Antibody substitutions against an FHA domain-containing protein from Trebonia sp.

The surface that the antibody covers on this FHA domain-containing protein is made of loops and a few strands, with a hydrophobic patch beside a stretch rich in acidic residues. The binder is an Fv, a paired heavy and light variable domain. All structures and outcomes here come from computation, and none from experiment.

Target sequence: APSRPARPAPSRTLPPVPLAFPRGAGDSFTIGRSAECDLAIADMTVSRVHATLERTADGWLLTDLSSTNGTRVNGWRARGRVPVTAGDVVSFGNAQYSLRAGDRE

Starting binder: VH: EVQLVESGAEVKKPGSSVKVSCKASGGTIDYYTFSWVRQAPGQGLEWMGGIAVVYGTTNYAQKFQGRVTITADRSTSTVYMELSGLRSEDTAVYYCARSNQPLARGPLDLWGRGTLVTVSS VL: QSVLTQPPSASGTPGQRVTISCSGSSSNIGTGKVYWYQQLPGTAPKLLIYRNNKRPSGVPDRFSGSKSGTSASLAISGLRSEDEADYYCATIDGDSDVDVFGGGTKLTVL

Backbone model:
Amino acid sequence: APSRPARPAPSRTLPPVPLAFPRGAGDSFTIGRSAECDLAIADMTVSRVHATLERTADGWLLTDLSSTNGTRVNGWRARGRVPVTAGDVVSFGNAQYSLRAGDRE
Amino acid sequence: EVQLVESGAEVKKPGSSVKVSCKASGGTIDYYTFSWVRQAPGQGLEWMGGIAVVYGTTNYAQKFQGRVTITADRSTSTVYMELSGLRSEDTAVYYCARSNQPLARGPLDLWGRGTLVTVSS
Amino acid sequence: QSVLTQPPSASGTPGQRVTISCSGSSSNIGTGKVYWYQQLPGTAPKLLIYRNNKRPSGVPDRFSGSKSGTSASLAISGLRSEDEADYYCATIDGDSDVDVFGGGTKLTVL
Repeated sequence: APSRPARPAPSRTLPPVPLAFPRGAGDSFTIGRSAECDLAIADMTVSRVHATLERTADGWLLTDLSSTNGTRVNGWRARGRVPVTAGDVVSFGNAQYSLRAGDRE
Repeated sequence: EVQLVESGAEVKKPGSSVKVSCKASGGTIDYYTFSWVRQAPGQGLEWMGGIAVVYGTTNYAQKFQGRVTITADRSTSTVYMELSGLRSEDTAVYYCARSNQPLARGPLDLWGRGTLVTVSS
Repeated sequence: QSVLTQPPSASGTPGQRVTISCSGSSSNIGTGKVYWYQQLPGTAPKLLIYRNNKRPSGVPDRFSGSKSGTSASLAISGLRSEDEADYYCATIDGDSDVDVFGGGTKLTVL
């Protein structure tokens, strides 16, 4: 297979879009393609129930729920419960988000 | 602050088609999911379909499958809805709307003011 | 015909609490998140409630939503004359993957 550029090229991926941390969202916030998720993403590379964001006393944790195409944080494959903060770039399959400080919705 | 500005009211004959535009003034459409919702006079809201703009993927209510086409032009920040085979019961106000959360579907936070399409013989 | 069933009308007097029901099925309200829209006469709808019970910025806390099983409810406490409007529930149907609306409820403030 042909090699890709050293930094992953966004040849068919979207630029990161903003995602504010949920305010008042309780302990967890589900992310996926399914209508059941708190964030329902219209992207076929995203698993039906792909990941969770959990609020803790020390900040937010992102957990991949055995998704088909994986979850990445700043380009690195997320394994286990990964701390995330404002400014991090996370991806659920090909859907990329730039995490932002929480704001009420 | 983004506004959704729809094209003007239209009067159409039965059997013809209409194409309504929805321009995002003051912003981009690229990373949003847009919906088209109509409301016949004195009737409720009816979801017609939607588009995830950057992917070009569409989803239509079964009632409109085969008659409705939703497209987008990212260079002009405009989403379109075309409805063919018009009948008098298609007389309605047609709204475009979107979620404020990019790439998300579900809640429609931002609405156009609506475009009246009248189908008369 | 609307997929989600709402009473066609509701009424109350100022200061009262009024509820508007929304009945669906396991494939829609049972699995999806419920949204509520307020439509004042002659205007576009406005998002009132999202994800079952959350309020967007600027929506007073006298509006509240709930969901149980395949039904949802919008409650308006401290009813005011400005609440006179049409109210619609909505959700995404998990089987067909399309948005569905209730038929709407016309709220009259007496």

Binder residues carry the prefix H: for the heavy chain or L: for the light chain, and target residues have none. Numbering runs sequentially along each chain and follows no antibody scheme. At the start, the heavy chain covers L14, V17, P18, Y97 and the A40 to D43 stretch, while the light chain meets F29, A35, E36 and D38. Each mutant is made from and compared with the reference, the best design so far, which is initially the starting binder.

How should the mutant with H:Y55N and H:L103M rank against the reference in binding the target?

Prediction: below the reference. H:Y55 in CDR-H2 lies against L14, A42 and D43 and hydrogen bonds to D43. H:L103 in CDR-H3 touches V17 and Y97 and shares a backbone hydrogen bond with A42. The mutant cannot be placed reliably on the target. Asparagine may be too short to replace the ring, or methionine too flexible for the patch, but the two effects cannot be separated.

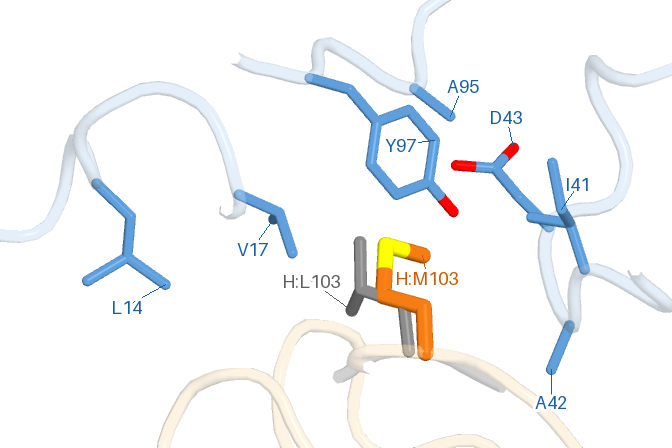
H:L103M near L14, V17, A42 and Y97, with the old side chain gray, the new one orange and target residues blue, as in the other close-ups. Dashes in these pictures mark polar contacts in a single prediction; the text follows the consensus of the predictions, so the two can differ.

Is H:L103F with L:T31L a gain, a loss or neutral for binding?

Prediction: a loss. The binding position again becomes uncertain. Phenylalanine may be too bulky for the space by V17 and Y97. In CDR-L1, leucine also replaces a small polar residue that touches the charged E36, so either change could be responsible.

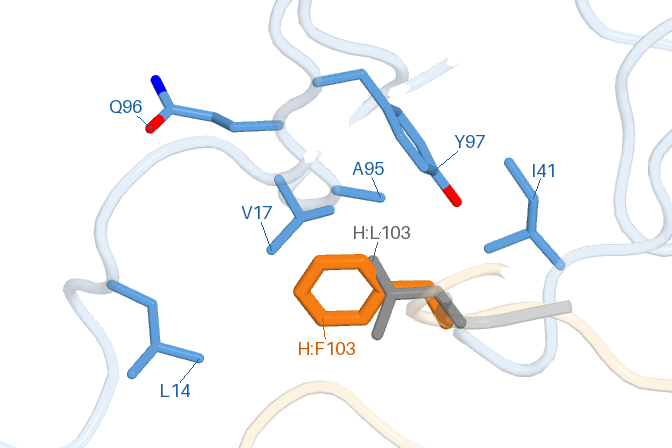
H:L103F with target residues including L14, V17 and Y97.

Does the mutant with H:N100P and L:I92V outperform the reference at binding?

Prediction: no, it underperforms. H:N100 has no stable target contact, while L:I92 in CDR-L3 rests against A35. No dependable complex emerges. Proline could distort CDR-H3, and valine, one carbon smaller than isoleucine, could loosen the fit at A35.

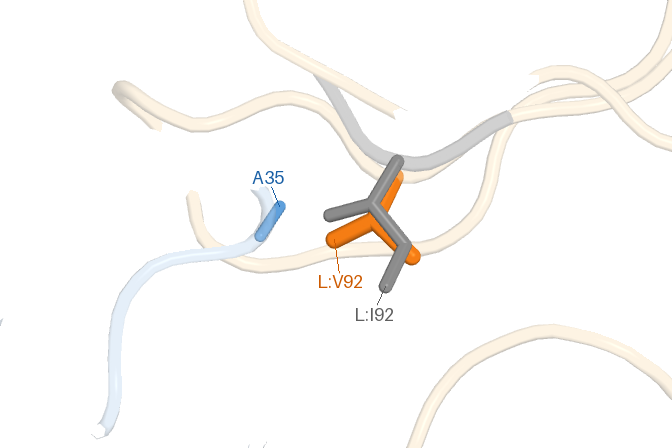
L:I92V beside A35.

True or false: L:Y50V with L:R51F would boost affinity for the target.

Prediction: false; affinity goes down. The framework residue L:Y50 touches E105. L:R51 in CDR-L2 lies against F29 and forms a salt bridge with D38. Phenylalanine might suit F29 but cannot pair with a carboxylate, a plausible reason why the mutant finds no convincing placement.

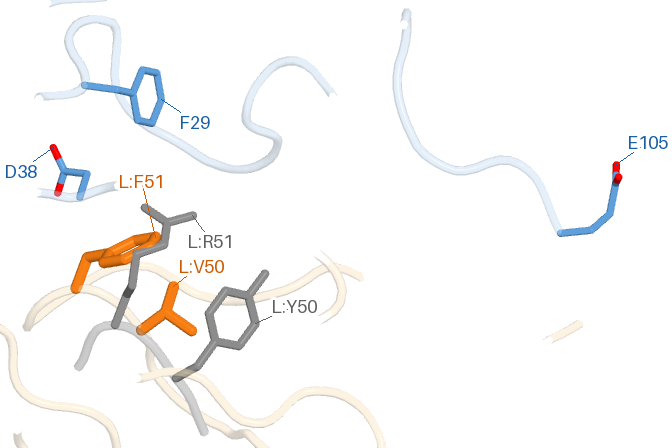
L:R51F and L:Y50V with F29, D38 and E105.

Where should H:Y55I with L:R51Y rank relative to the reference?

Prediction: below it. Isoleucine has no hydroxyl to offer D43, and tyrosine has no positive charge for D38. The modelled complex is unreliable, perhaps because both chains give up a polar anchor at once.

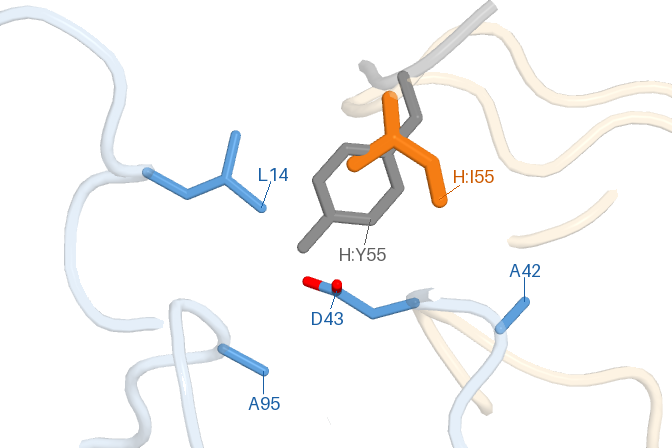
H:Y55I laid onto the earlier design's pose, with L14, A42, D43 and A95.

Label L:R51A as a gain, a loss or neutral for binding.

Prediction: a loss. Alanine can neither cover F29 nor pair with D38, and the binder's position is left in doubt. This single substitution shows that the arginine matters in the model. Since the mutants with aromatic rings here also fall short, its charge probably counts as well as its size.

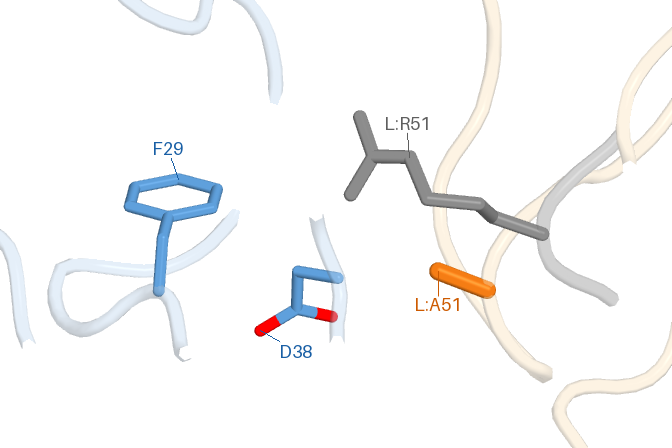
L:R51A with F29 and D38.

Does H:Y31I bind better than the reference?

Prediction: yes, it outperforms. Tyrosine at this CDR-H1 position touches P15 and V17, whereas isoleucine keeps only V17. Elsewhere, H:Q101 gains contact with L39. A compact hydrophobic side chain may fit the patch better and let CDR-H3 settle. This mutant becomes the reference.

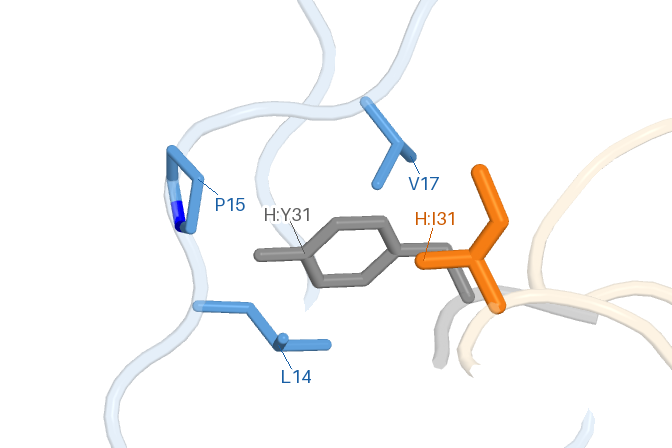
H:Y31I with L14, P15 and V17.

True or false: L:G32L with L:Y50K would raise affinity.

Prediction: false; affinity drops sharply. L:G32 in CDR-L1 only grazes A35, and L:Y50 now just brushes E105. The mutant has no trustworthy docking position. Such faint contacts do not explain so large a loss, though leucine may crowd the loop and lysine may disturb the antibody's own packing.

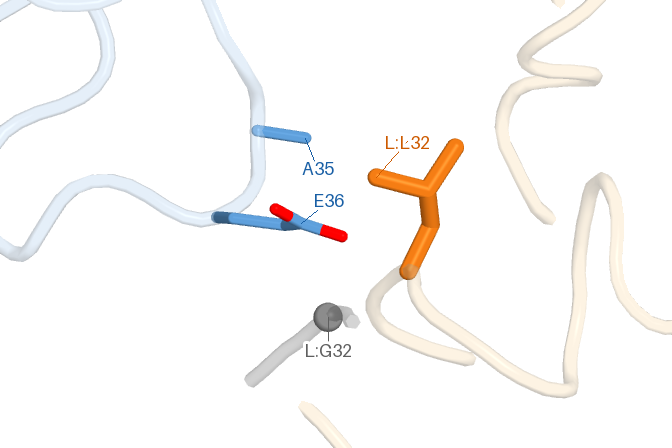
L:G32L with A35 and E36.

How should L:D97Y rank against the reference?

Prediction: far below it. L:D97 in CDR-L3 makes no lasting contact with the target, yet with tyrosine there the complex cannot be modelled with confidence. The contacts offer no explanation.

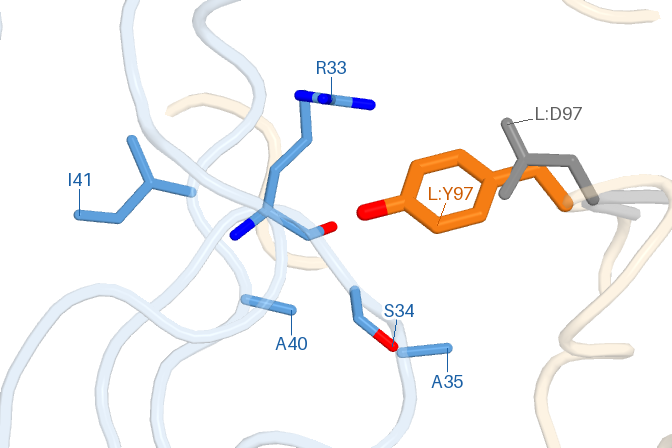
L:D97Y laid onto the earlier design's pose, with R33, S34, A35, A40 and I41.

Is H:V54W with L:K54L a gain, a loss or neutral?

Prediction: a gain. In CDR-H2, valine touches only L14, while tryptophan reaches A9 as well. In CDR-L2, the lysine has no consistent partner in the reference, while leucine lies against R23 and G24. The binder shifts, and H:L103 loses contact with Y97. Added nonpolar contact at both edges of the site probably outweighs that loss, though neither substitution can claim the credit alone. Both are carried forward.

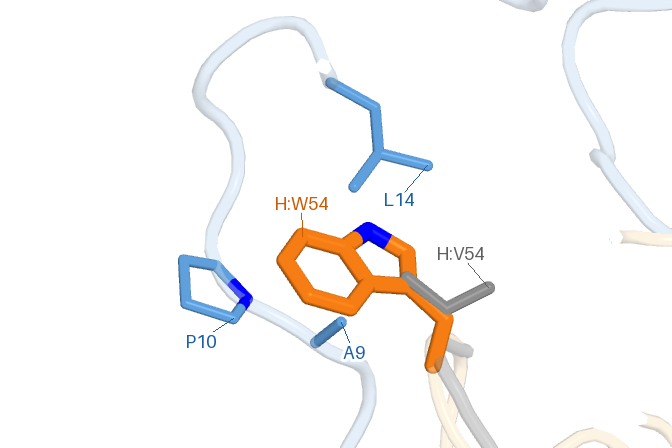
H:V54W with A9, P10 and L14.

Does the mutant with H:R105N and L:I92V outperform the reference?

Prediction: no, it underperforms by a wide margin. H:R105 in CDR-H3 makes a backbone-to-backbone hydrogen bond with A40, and L:I92 touches A35. The mutant's placement is unresolved. Asparagine could in principle keep that bond, so lost side-chain bulk or altered loop shape may be involved. L:I92V now appears in two losing mutants, but never by itself.

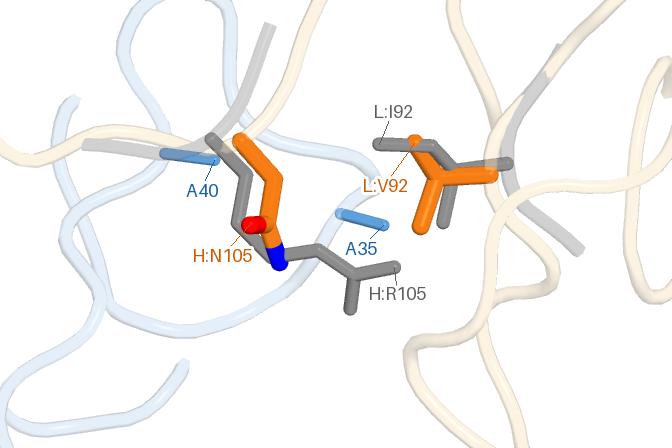
H:R105N and L:I92V with A35 and A40.

True or false: H:P102E with H:R105L would strengthen binding.

Prediction: false; affinity falls steeply. H:P102 sits against V17 and P18, and its backbone hydrogen bonds to Y97, while H:R105 holds the backbone of A40. No credible arrangement is found for the mutant. Glutamate brings a charge to a hydrophobic patch and removes proline's rigidity, a likely cost, although the leucine may contribute too.

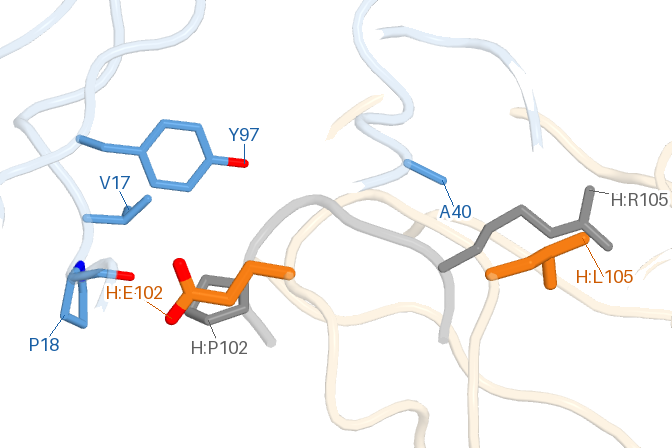
H:P102E and H:R105L laid onto the earlier design's pose, with V17, P18, A40 and Y97.

Where should H:R105Y with L:G94N rank against the reference?

Prediction: above it. Tyrosine keeps the backbone bond to A40 and adds contact with A42. In CDR-L3, glycine only skims R48, whereas asparagine hydrogen bonds to S34. The binder moves, and H:Q101 loses both its bond to the P18 backbone and its contact with L39. The ring may provide a broad face that asparagine and leucine lack at H:105, but each came with a different second substitution. This pair joins the reference.

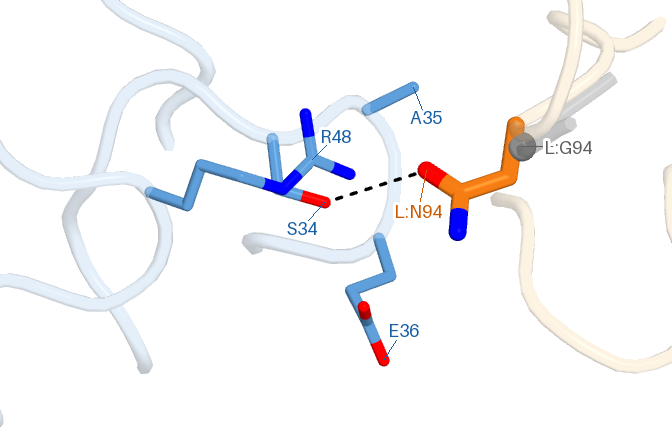
L:G94N with S34, A35, E36 and R48.

Label H:A52N with L:K33R as a gain, a loss or neutral.

Prediction: a large loss. H:A52 in CDR-H2 is at the fringe of A42, and L:K33 in CDR-L1 forms a salt bridge with D38. The mutant's orientation on the target is uncertain. Arginine keeps the charge, so its larger head may fit poorly, or asparagine may crowd the space near A42.

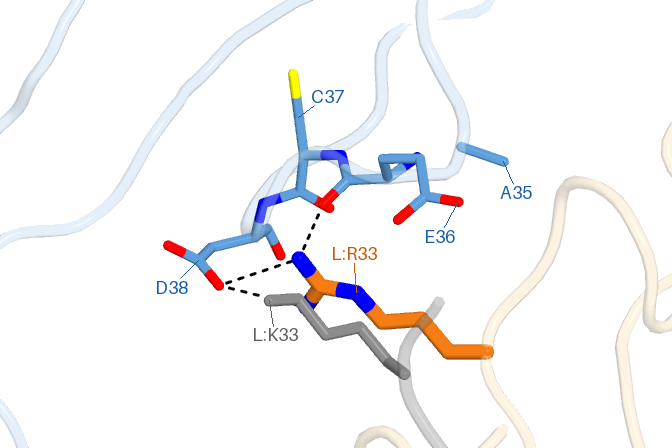
L:K33R with A35, E36, C37 and D38.

Does L:L54R bind better than the reference?

Prediction: no, it is far weaker. Leucine lies against R23, but arginine holds no steady contact. The binder shifts, losing the hydrogen bonds from L:Y50 to R23 and from L:R51 to the R23 backbone. Repulsion from R23 is a reasonable inference, and it fits the lysine that earlier lacked a steady partner here.

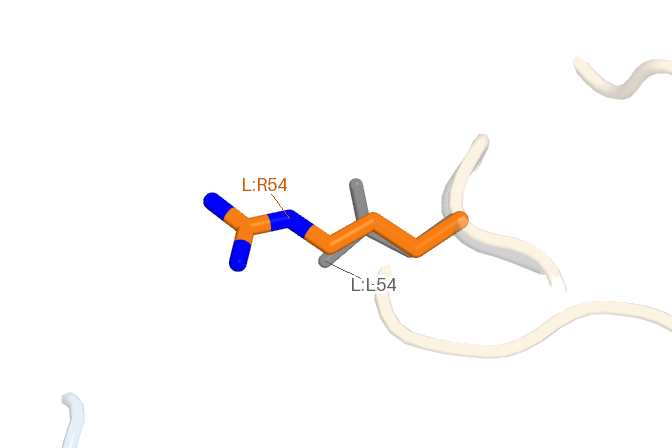
L:L54R with the old binder laid onto the new pose, where no target residue is close enough to be drawn.

True or false: L:N94D with L:D97Y would boost affinity.

Prediction: true, affinity goes up. Aspartate at L:94 keeps the hydrogen bond to S34, adds a salt bridge with R48, and both touches A35 and bonds to its backbone, despite the like charge of E36 nearby. At L:97, an aspartate that only brushes A35 gives way to a tyrosine bonded to the R33 backbone. H:Q101 regains L39. L:D97Y alone was a large loss in an earlier reference, so its effect depends on context, perhaps on the shifted pose or on the negative charge now supplied at L:94. Both substitutions are kept.

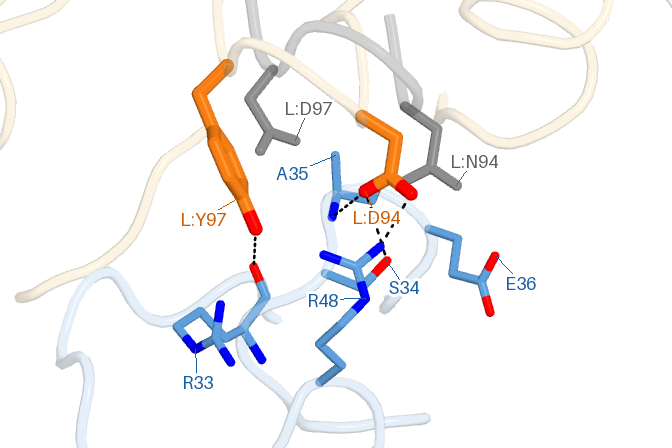
L:N94D and L:D97Y with R33, S34, A35, E36 and R48.

This last mutant is the best design overall and is predicted to bind far better than the start. It carries H:Y31I, H:V54W, H:R105Y, L:K54L, L:G94D and L:D97Y, and its interface is modelled with confidence.

Final binder: VH: EVQLVESGAEVKKPGSSVKVSCKASGGTIDIYTFSWVRQAPGQGLEWMGGIAVWYGTTNYAQKFQGRVTITADRSTSTVYMELSGLRSEDTAVYYCARSNQPLAYGPLDLWGRGTLVTVSS VL: QSVLTQPPSASGTPGQRVTISCSGSSSNIGTGKVYWYQQLPGTAPKLLIYRNNLRPSGVPDRFSGSKSGTSASLAISGLRSEDEADYYCATIDDDSYVDVFGGGTKLTVL

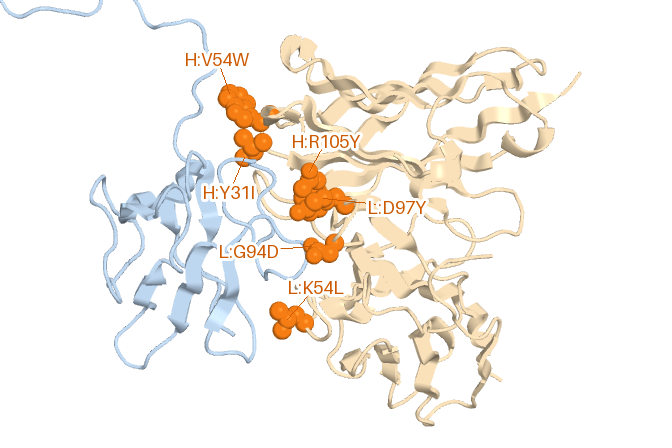
The whole final complex, with the target pale blue, the binder pale orange and side chains that differ from the start as orange spheres.

On the heavy chain, the predictions favor hydrophobic cover for L14, V17 and Y97: compact side chains at H:I31, H:P102 and H:L103, and a large ring at H:W54 along R12 to L14. They also favor backbone hydrogen bonds from H:L103 to A42 and from H:Y105 to A40, with H:Y55 bonding to D43.

On the light chain, they favor matched charges, with L:K33 and L:R51 at D38 and L:D94 at R48. Nonpolar side chains suit L:92 beside A35 and L:54 beside G24, while tyrosine at L:97 is favored only in the later setting that includes L:D94.

The clearest things to avoid are stripping the arginine from L:51 and putting a positive charge at L:54 near R23. Paired substitutions give weaker warnings against charge at H:102, loss of the ring at H:55, bulk at L:32 or H:52, and even conservative swaps at H:103, L:33 and L:92.